# Changing a nanobody against an isochorismatase-like protein

The surface that the binder covers on its target, an isochorismatase-like domain-containing protein, consists mostly of loops, with a little strand and helix. It mixes glycines with polar, charged and hydrophobic side chains.

Target sequence: MTKQALIIIDIQNDYFKGGNMELFKPEATLENVLQLEQRFKKDNQPILYIQHINEDSNAGFFIEGTEGVELRKELNPSEKDDIIVKHYPNSFLDTNLQSKLKELDAEQLVICGMMTHMCIDSTTRAAAELGYQPILIEDATATRSLEYSENKVNAEQVQTSFIAALQAFAQVESTNTFLK

Starting nanobody (VHH) sequence: EVQLVESGGGLVQPGGSLRLSCAASGVTVGDYVTGWFRQAPGKGREFVATHGPDENDGRTNYADSVKGRFTISRDNAGNSVYLQMNSLRAEDTAVYYCLFLDLRNSGGFNPPAYWGQGTQVTVSS

Modelled complex:
Amino acid sequence: MTKQALIIIDIQNDYFKGGNMELFKPEATLENVLQLEQRFKKDNQPILYIQHINEDSNAGFFIEGTEGVELRKELNPSEKDDIIVKHYPNSFLDTNLQSKLKELDAEQLVICGMMTHMCIDSTTRAAAELGYQPILIEDATATRSLEYSENKVNAEQVQTSFIAALQAFAQVESTNTFLK
Amino acid sequence: EVQLVESGGGLVQPGGSLRLSCAASGVTVGDYVTGWFRQAPGKGREFVATHGPDENDGRTNYADSVKGRFTISRDNAGNSVYLQMNSLRAEDTAVYYCLFLDLRNSGGFNPPAYWGQGTQVTVSS
């Protein structure tokens, strides 16, 4: 039986209503993340929570010491669950994530969280390169609209584009399919 | 042309109050994360407070060192941002800068940023 670990990336207050970087429909994504969290807790499977903290004096969100940087209260990390602080999009970069996964004998990563085009993209590709056979739970991720050279792409198009590309690196599933 | 003009600094005794203002032109205050940073002599620039854009319902965030004493607010009609500073302490002495960041369209780590010229706050007996 493949040993799975759930990785919950950057489910933090600034990405939600009233936050400095609110995403498209972040509450719907949170509902799916909580279902995954509940399943892994019920089955006594490992969960790792990733928290992004900006230490730059010019940061506009995820600022250390603010409510914006805190994990959503709906998440239920236990004393044995790891909370890993990162400062870059790639959750492996300059963190202890890989050593924690080795301690857990994790063979496969189940990935959810925010933002689809940034931390999810970077971490999913890194997980694949490291051999963790990632499963990306598409509707447990969220993004926002983007703009380049005055060309605007709405959040749904951003989501579709990044999920399409990430199929080359990860098995992509919906929350309902994964939980069946 | 984007211009941010701070005012309201000055000399005040410990325990006193000041209200800083940042008047903006060339931008619409409601479109930006707006905020205040400060720099004491010989130190790096320190985060003080932010106010989110209208799109995000304007949530405020504060550094732990000022929480409960300082209040950031925004006046969309007057295109201005304010910092009410109460119970001032000597360690609040610094040049205070207002900052406007456009996080809505950046996608990432280097959003367009505008800074004011700064206003001096001195807390001394």

All structures and shifts in binding are computed predictions, unconfirmed by measurement. Residues are numbered sequentially along each chain, not by an antibody scheme. The starting design, which has no reliable modelled placement on the target, is the first running best.

## Round 1: Asp57 to Arg and Arg59 to Asn

With binder Asp57 changed to Arg and Arg59 to Asn, interaction with the target is predicted to be about the same. These changes rearrange charge in CDR2 without settling the binder's placement, and neither is kept.

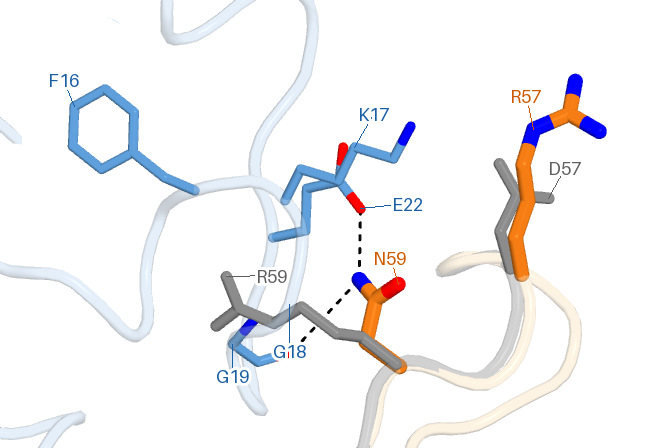
Asp57 to Arg and Arg59 to Asn, with the old binder overlaid on the new pose, old side chains gray, new ones orange, and target Lys17, Gly18, Gly19 and Glu22 blue. Dashes in these pictures mark polar contacts in a single prediction; the text goes by what most predictions agree on, which may be fewer bonds.

## Round 2: Gly108 to Ser and Pro112 to Lys

Modelling suggests that, on changing Gly108 to Ser and Pro112 to Lys in CDR3, the binder roughly retains its affinity. Its position remains uncertain, so there are no contacts to compare, and the starting design stays.

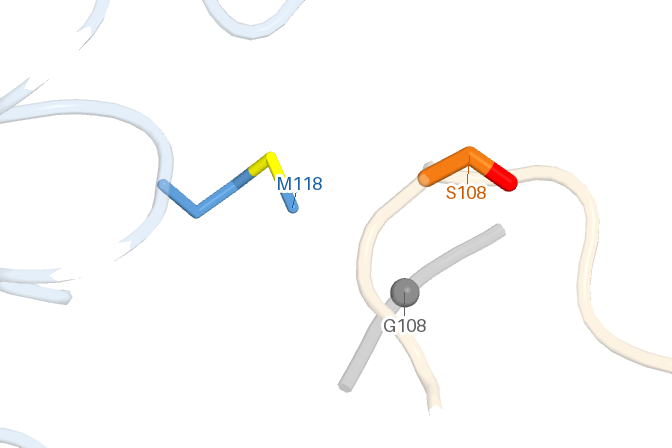
Gly108 to Ser, shown with target Met118.

## Round 3: Arg104 to Gln and Gly107 to Lys

The predicted effect of changing binder Arg104 to Gln and Gly107 to Lys is detrimental. No dependable structure explains the loss, and the two CDR3 changes cannot be separated. Both are dropped.

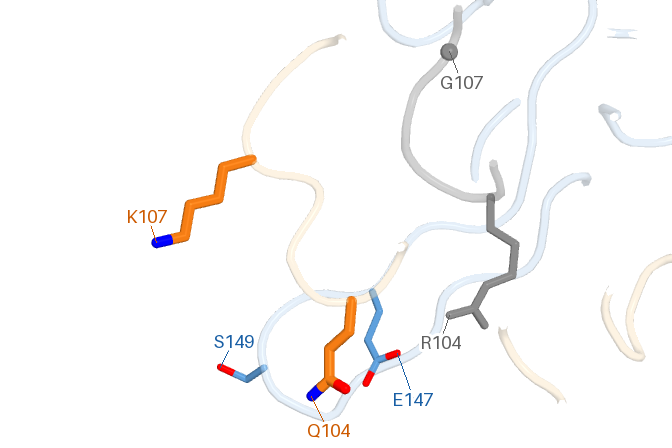
Arg104 to Gln and Gly107 to Lys, with the old binder overlaid on the new pose, beside target Glu147 and Ser149.

## Round 4: Asn56 to Ser and Gly107 to Arg

With binder Asn56 changed to Ser in CDR2 and Gly107 to Arg in CDR3, predicted binding worsens. Contacts are again unresolved, although this discarded pair, like the previous one, puts a long, positive side chain at position 107.

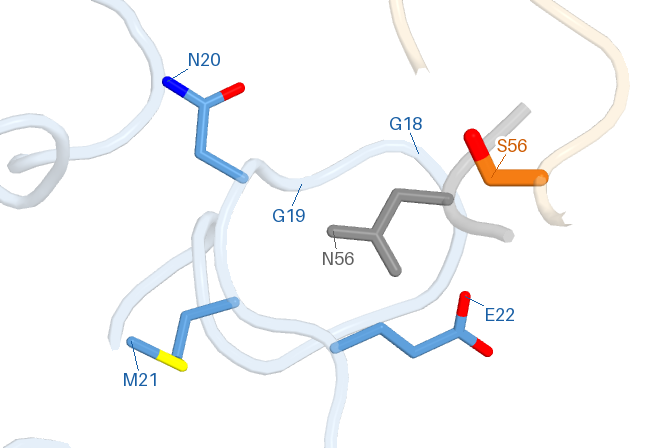
Asn56 to Ser beside target Gly18 through Glu22.

## Round 5: Asn56 to Ser

With binder Asn56 changed to Ser alone, interaction is expected to be essentially unaffected. The placement is still unclear and the change is not kept, but the comparison suggests that Arg107 causes the loss in round 4.

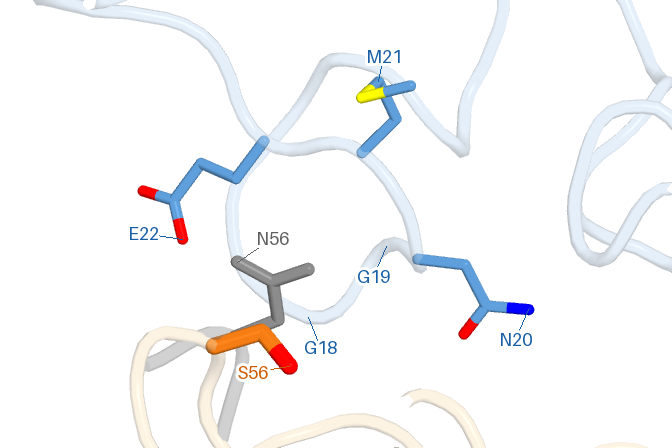
Asn56 to Ser, shown with target Gly18 through Glu22.

## Round 6: Arg59 to Lys

Modelling suggests that, on changing Arg59 to Lys, the binder keeps similar affinity. The swap preserves a positive charge in CDR2 and yields no well-defined complex. Arg59 stays.

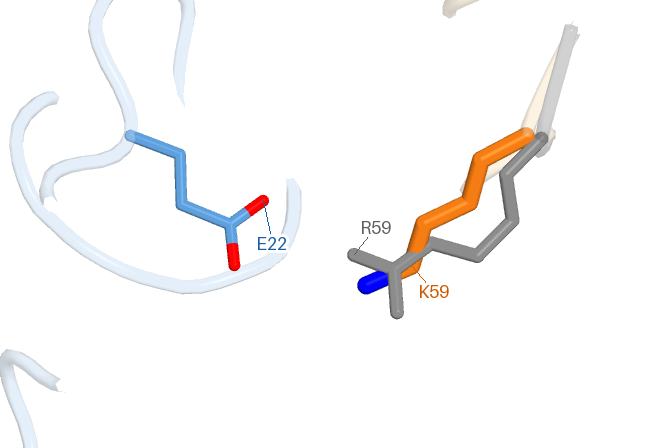
Arg59 to Lys, with the old binder overlaid on the new pose, near target Glu22.

## Round 7: Arg104 to Gly

The computed effect of changing binder Arg104 to Gly is neutral. Neither version has a trustworthy placement, and this CDR3 side chain seems to contribute little here. The starting design remains the running best.

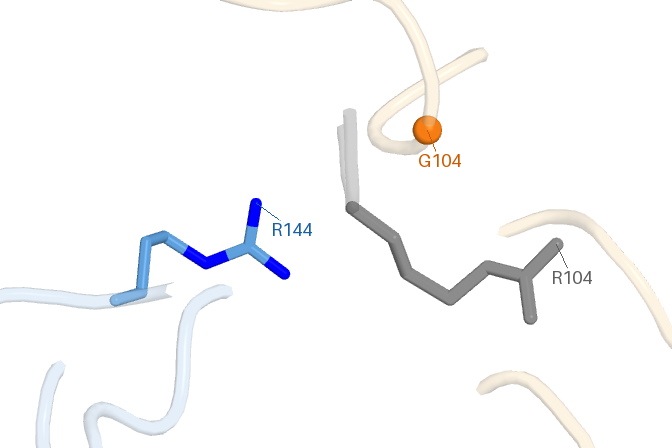
Arg104 to Gly, shown with target Arg144.

## Round 8: Thr50 to Glu and Glu55 to Tyr

With binder Thr50 changed to Glu and Glu55 to Tyr, both in CDR2, predicted binding improves. The binder now takes a defined position: Glu50 hydrogen-bonds to target Asn20, which Tyr55 only grazes. Glutamate reaches farther than threonine, and its carboxylate is a plausible partner for an asparagine amide. Both changes enter the running best.

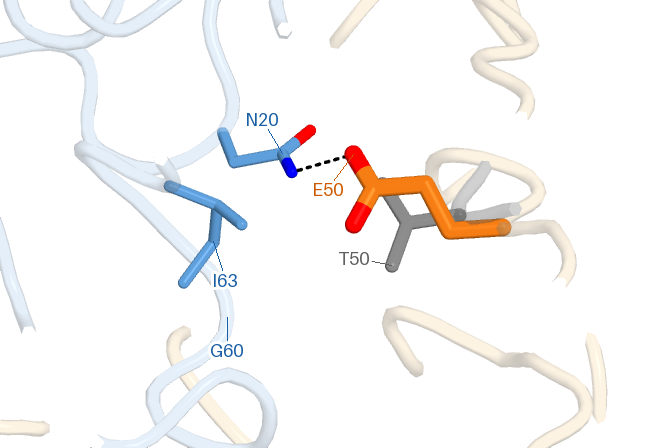
Thr50 to Glu among target Asn20, Gly60 and Ile63.

## Round 9: Glu50 to Thr

With binder Glu50 returned to Thr, interaction is predicted to be strongly disfavoured. The hydrogen bond to target Asn20 disappears, along with the defined placement. Tyr55 is still present, so it apparently cannot hold the complex without Glu50, which stays.

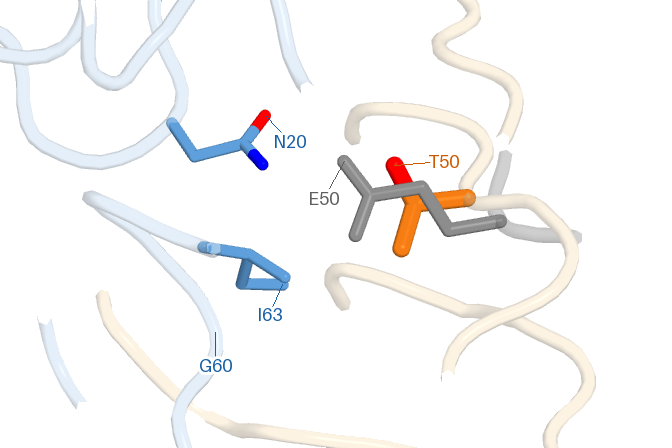
Glu50 to Thr among target Asn20, Gly60 and Ile63.

## Round 10: Asn56 to Ser

Modelling suggests that, on changing Asn56 to Ser, the binder gains affinity. Asn56 rests against target Gly19 and hydrogen-bonds to its backbone, whereas Ser56 bonds to target Asn20. Binder Tyr55 gains a hydrogen bond to the Asn20 backbone, and binder Asp57 settles against target Gly18, bonding backbone to backbone.

The shorter serine may let the loops fit more closely. Neutral in round 5, it seems to help only once the binder is anchored, and it is carried forward.

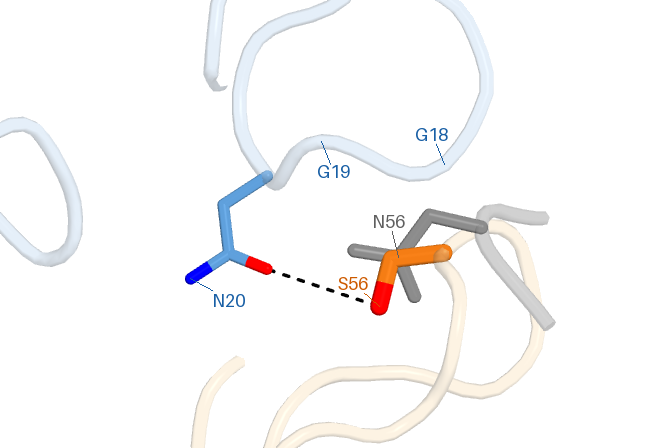
Asn56 to Ser beside target Gly18, Gly19 and Asn20.

## Round 11: Ser56 to Tyr and Ser106 to Tyr

The predicted effect of changing binder Ser56 and Ser106 to Tyr is severely detrimental. Beforehand, Ser56 hydrogen-bonds to target Asn20, and the Ser106 backbone in CDR3 to target Arg144. Afterwards, the binder cannot be placed reliably. Either bulky ring might crowd the interface, and both are dropped.

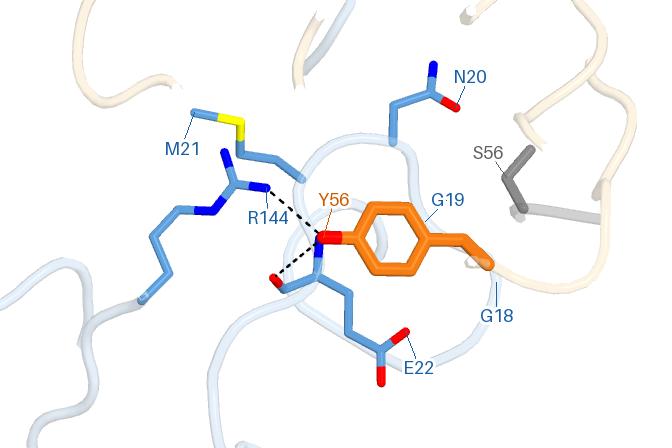
Ser56 to Tyr, shown with target Gly18 through Glu22 and Arg144.

## Round 12: Leu101 to Val

With binder Leu101 changed to Val in CDR3, predicted binding improves greatly. Leucine lies against target Asn58, while valine meets target Gly60. The binder's framework Phe47 now rests on target Ile63 and Thr66, and its Arg59 hydrogen-bonds to the target Gly18 backbone.

In exchange, binder Leu99 stops packing against target Asn58, and the backbone bonds from binder Asp57 to target Gly18 and binder Arg104 to target Arg144 go. The compact valine probably lets the binder reseat itself. It joins the running best.

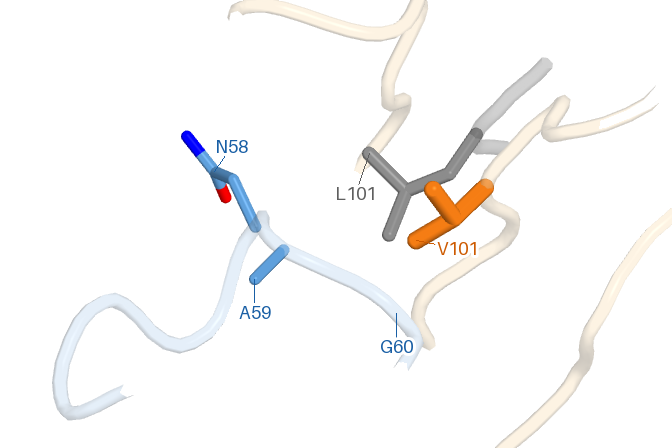
Leu101 to Val beside target Asn58, Ala59 and Gly60.

## Round 13: Tyr55 to His

With binder Tyr55 changed to His, interaction is expected to be largely unaffected. Histidine loses the hydrogen bond to the target Asn20 backbone and makes no lasting contact, suggesting that this bond is dispensable. The running best keeps Tyr55.

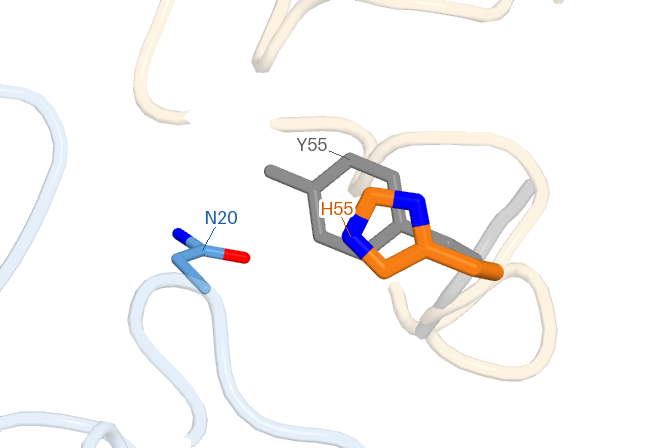
Tyr55 to His, shown with target Asn20.

## Round 14: Gly107 to Phe

Modelling suggests that, on changing Gly107 to Phe, the binder loses much of its affinity. The glycine's backbone hydrogen bond to target His117 gives way to packing against target Met118. Binder Arg104 regains its backbone bond to target Arg144, but binder Tyr55 and Ser56 lose their holds on target Asn20 and Gly18, respectively. Glycine likely permits a close approach that added packing cannot replace, and it stays.

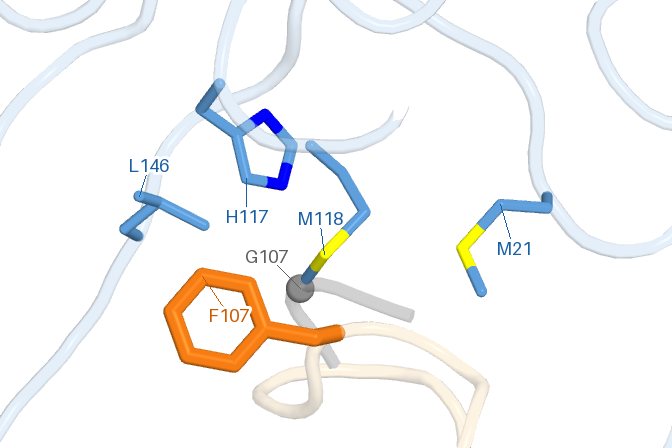
Gly107 to Phe among target Met21, His117, Met118 and Leu146.

## Round 15: Gly107 to Leu and Gly108 to Asn

The computed effect of changing binder Gly107 to Leu and Gly108 to Asn is strongly detrimental. Leu107 leans on target Leu146 instead of bonding to target His117. Gly108 skims target Met21, Phe61 and Met115, whereas Asn108 just brushes target Met118. Hydrogen bonds from binder Tyr55 to target Asn20 and binder Ser106 to target Arg144 also vanish. Crowding is again plausible, though either change could be responsible. Neither is kept.

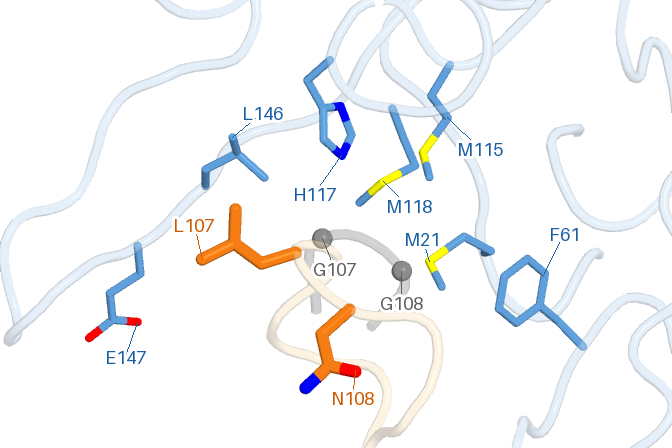
Gly107 to Leu and Gly108 to Asn among target Met21, Phe61, Met115, His117, Met118 and Leu146.

## Round 16: Val33 to Ser and Leu99 to His

With binder Val33 changed to Ser and Leu99 to His, predicted binding worsens sharply. In CDR1, Val33 sits against target Asn20, while serine only grazes Asn20 and Gly60. In CDR3, Leu99 lightly touches target Ser57 and Asn58, while histidine presses against Asn58. Binder Tyr55 also loses its bond to Asn20. Looser packing around Asn20 or a poorly accommodated polar histidine could explain the loss. Both changes are dropped.

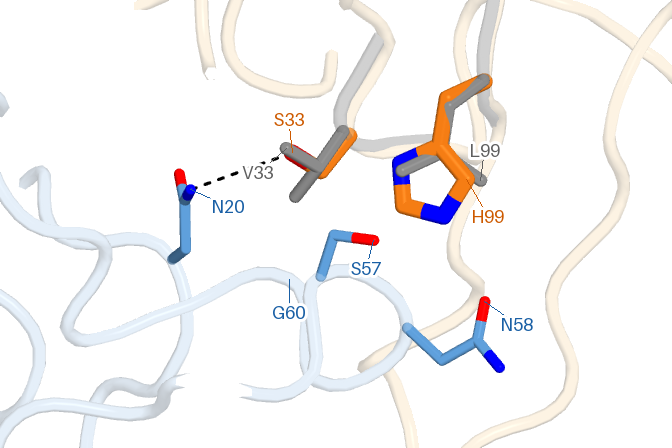
Val33 to Ser and Leu99 to His among target Asn20, Ser57, Asn58 and Gly60.

## The final design

The overall best comes from round 12 and carries Thr50 to Glu, Glu55 to Tyr, Asn56 to Ser and Leu101 to Val. It has a confidently modelled interface and is predicted to bind far better than the starting design.

Final sequence: EVQLVESGGGLVQPGGSLRLSCAASGVTVGDYVTGWFRQAPGKGREFVAEHGPDYSDGRTNYADSVKGRFTISRDNAGNSVYLQMNSLRAEDTAVYYCLFVDLRNSGGFNPPAYWGQGTQVTVSS

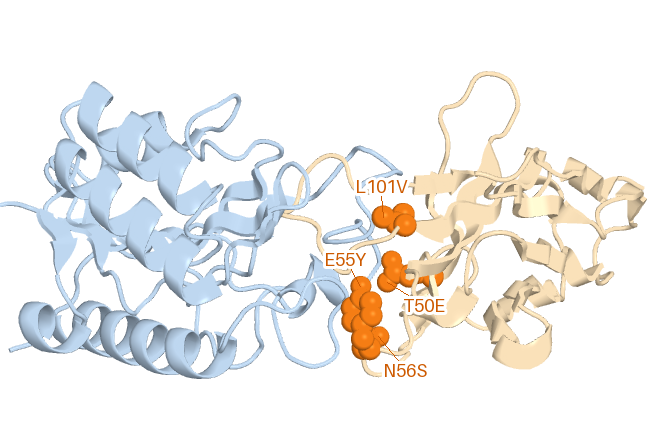
The whole final complex, with the target pale blue, the binder pale orange and side chains that differ from the start as orange spheres.

## What this target wants from a binder

The predictions favour a binder that surrounds target Asn20, with glutamate at position 50 for hydrogen bonding and nonpolar Val33 and Leu103 for packing. They prefer a small serine at binder position 56, which in the final model joins Asp57 and Arg59 against target Gly18. Position 55 accepts tyrosine or histidine.

Along target Ser57 through Glu67, they favour a compact hydrophobic valine at binder position 101. The binder's framework Phe37, Phe47, Asn61 and Trp115 also cover this stretch, although no round tests them.

Near target His117 and Arg144, the modelled hydrogen bonds come from the binder's backbone at Leu103, Ser106 and Gly107, and the predictions favour keeping glycine at 107. They argue against bulk there and against threonine at 50. Less certainly, because the changes come in pairs, they also disfavour tyrosines at 56 and 106 and polar replacements at 33 and 99.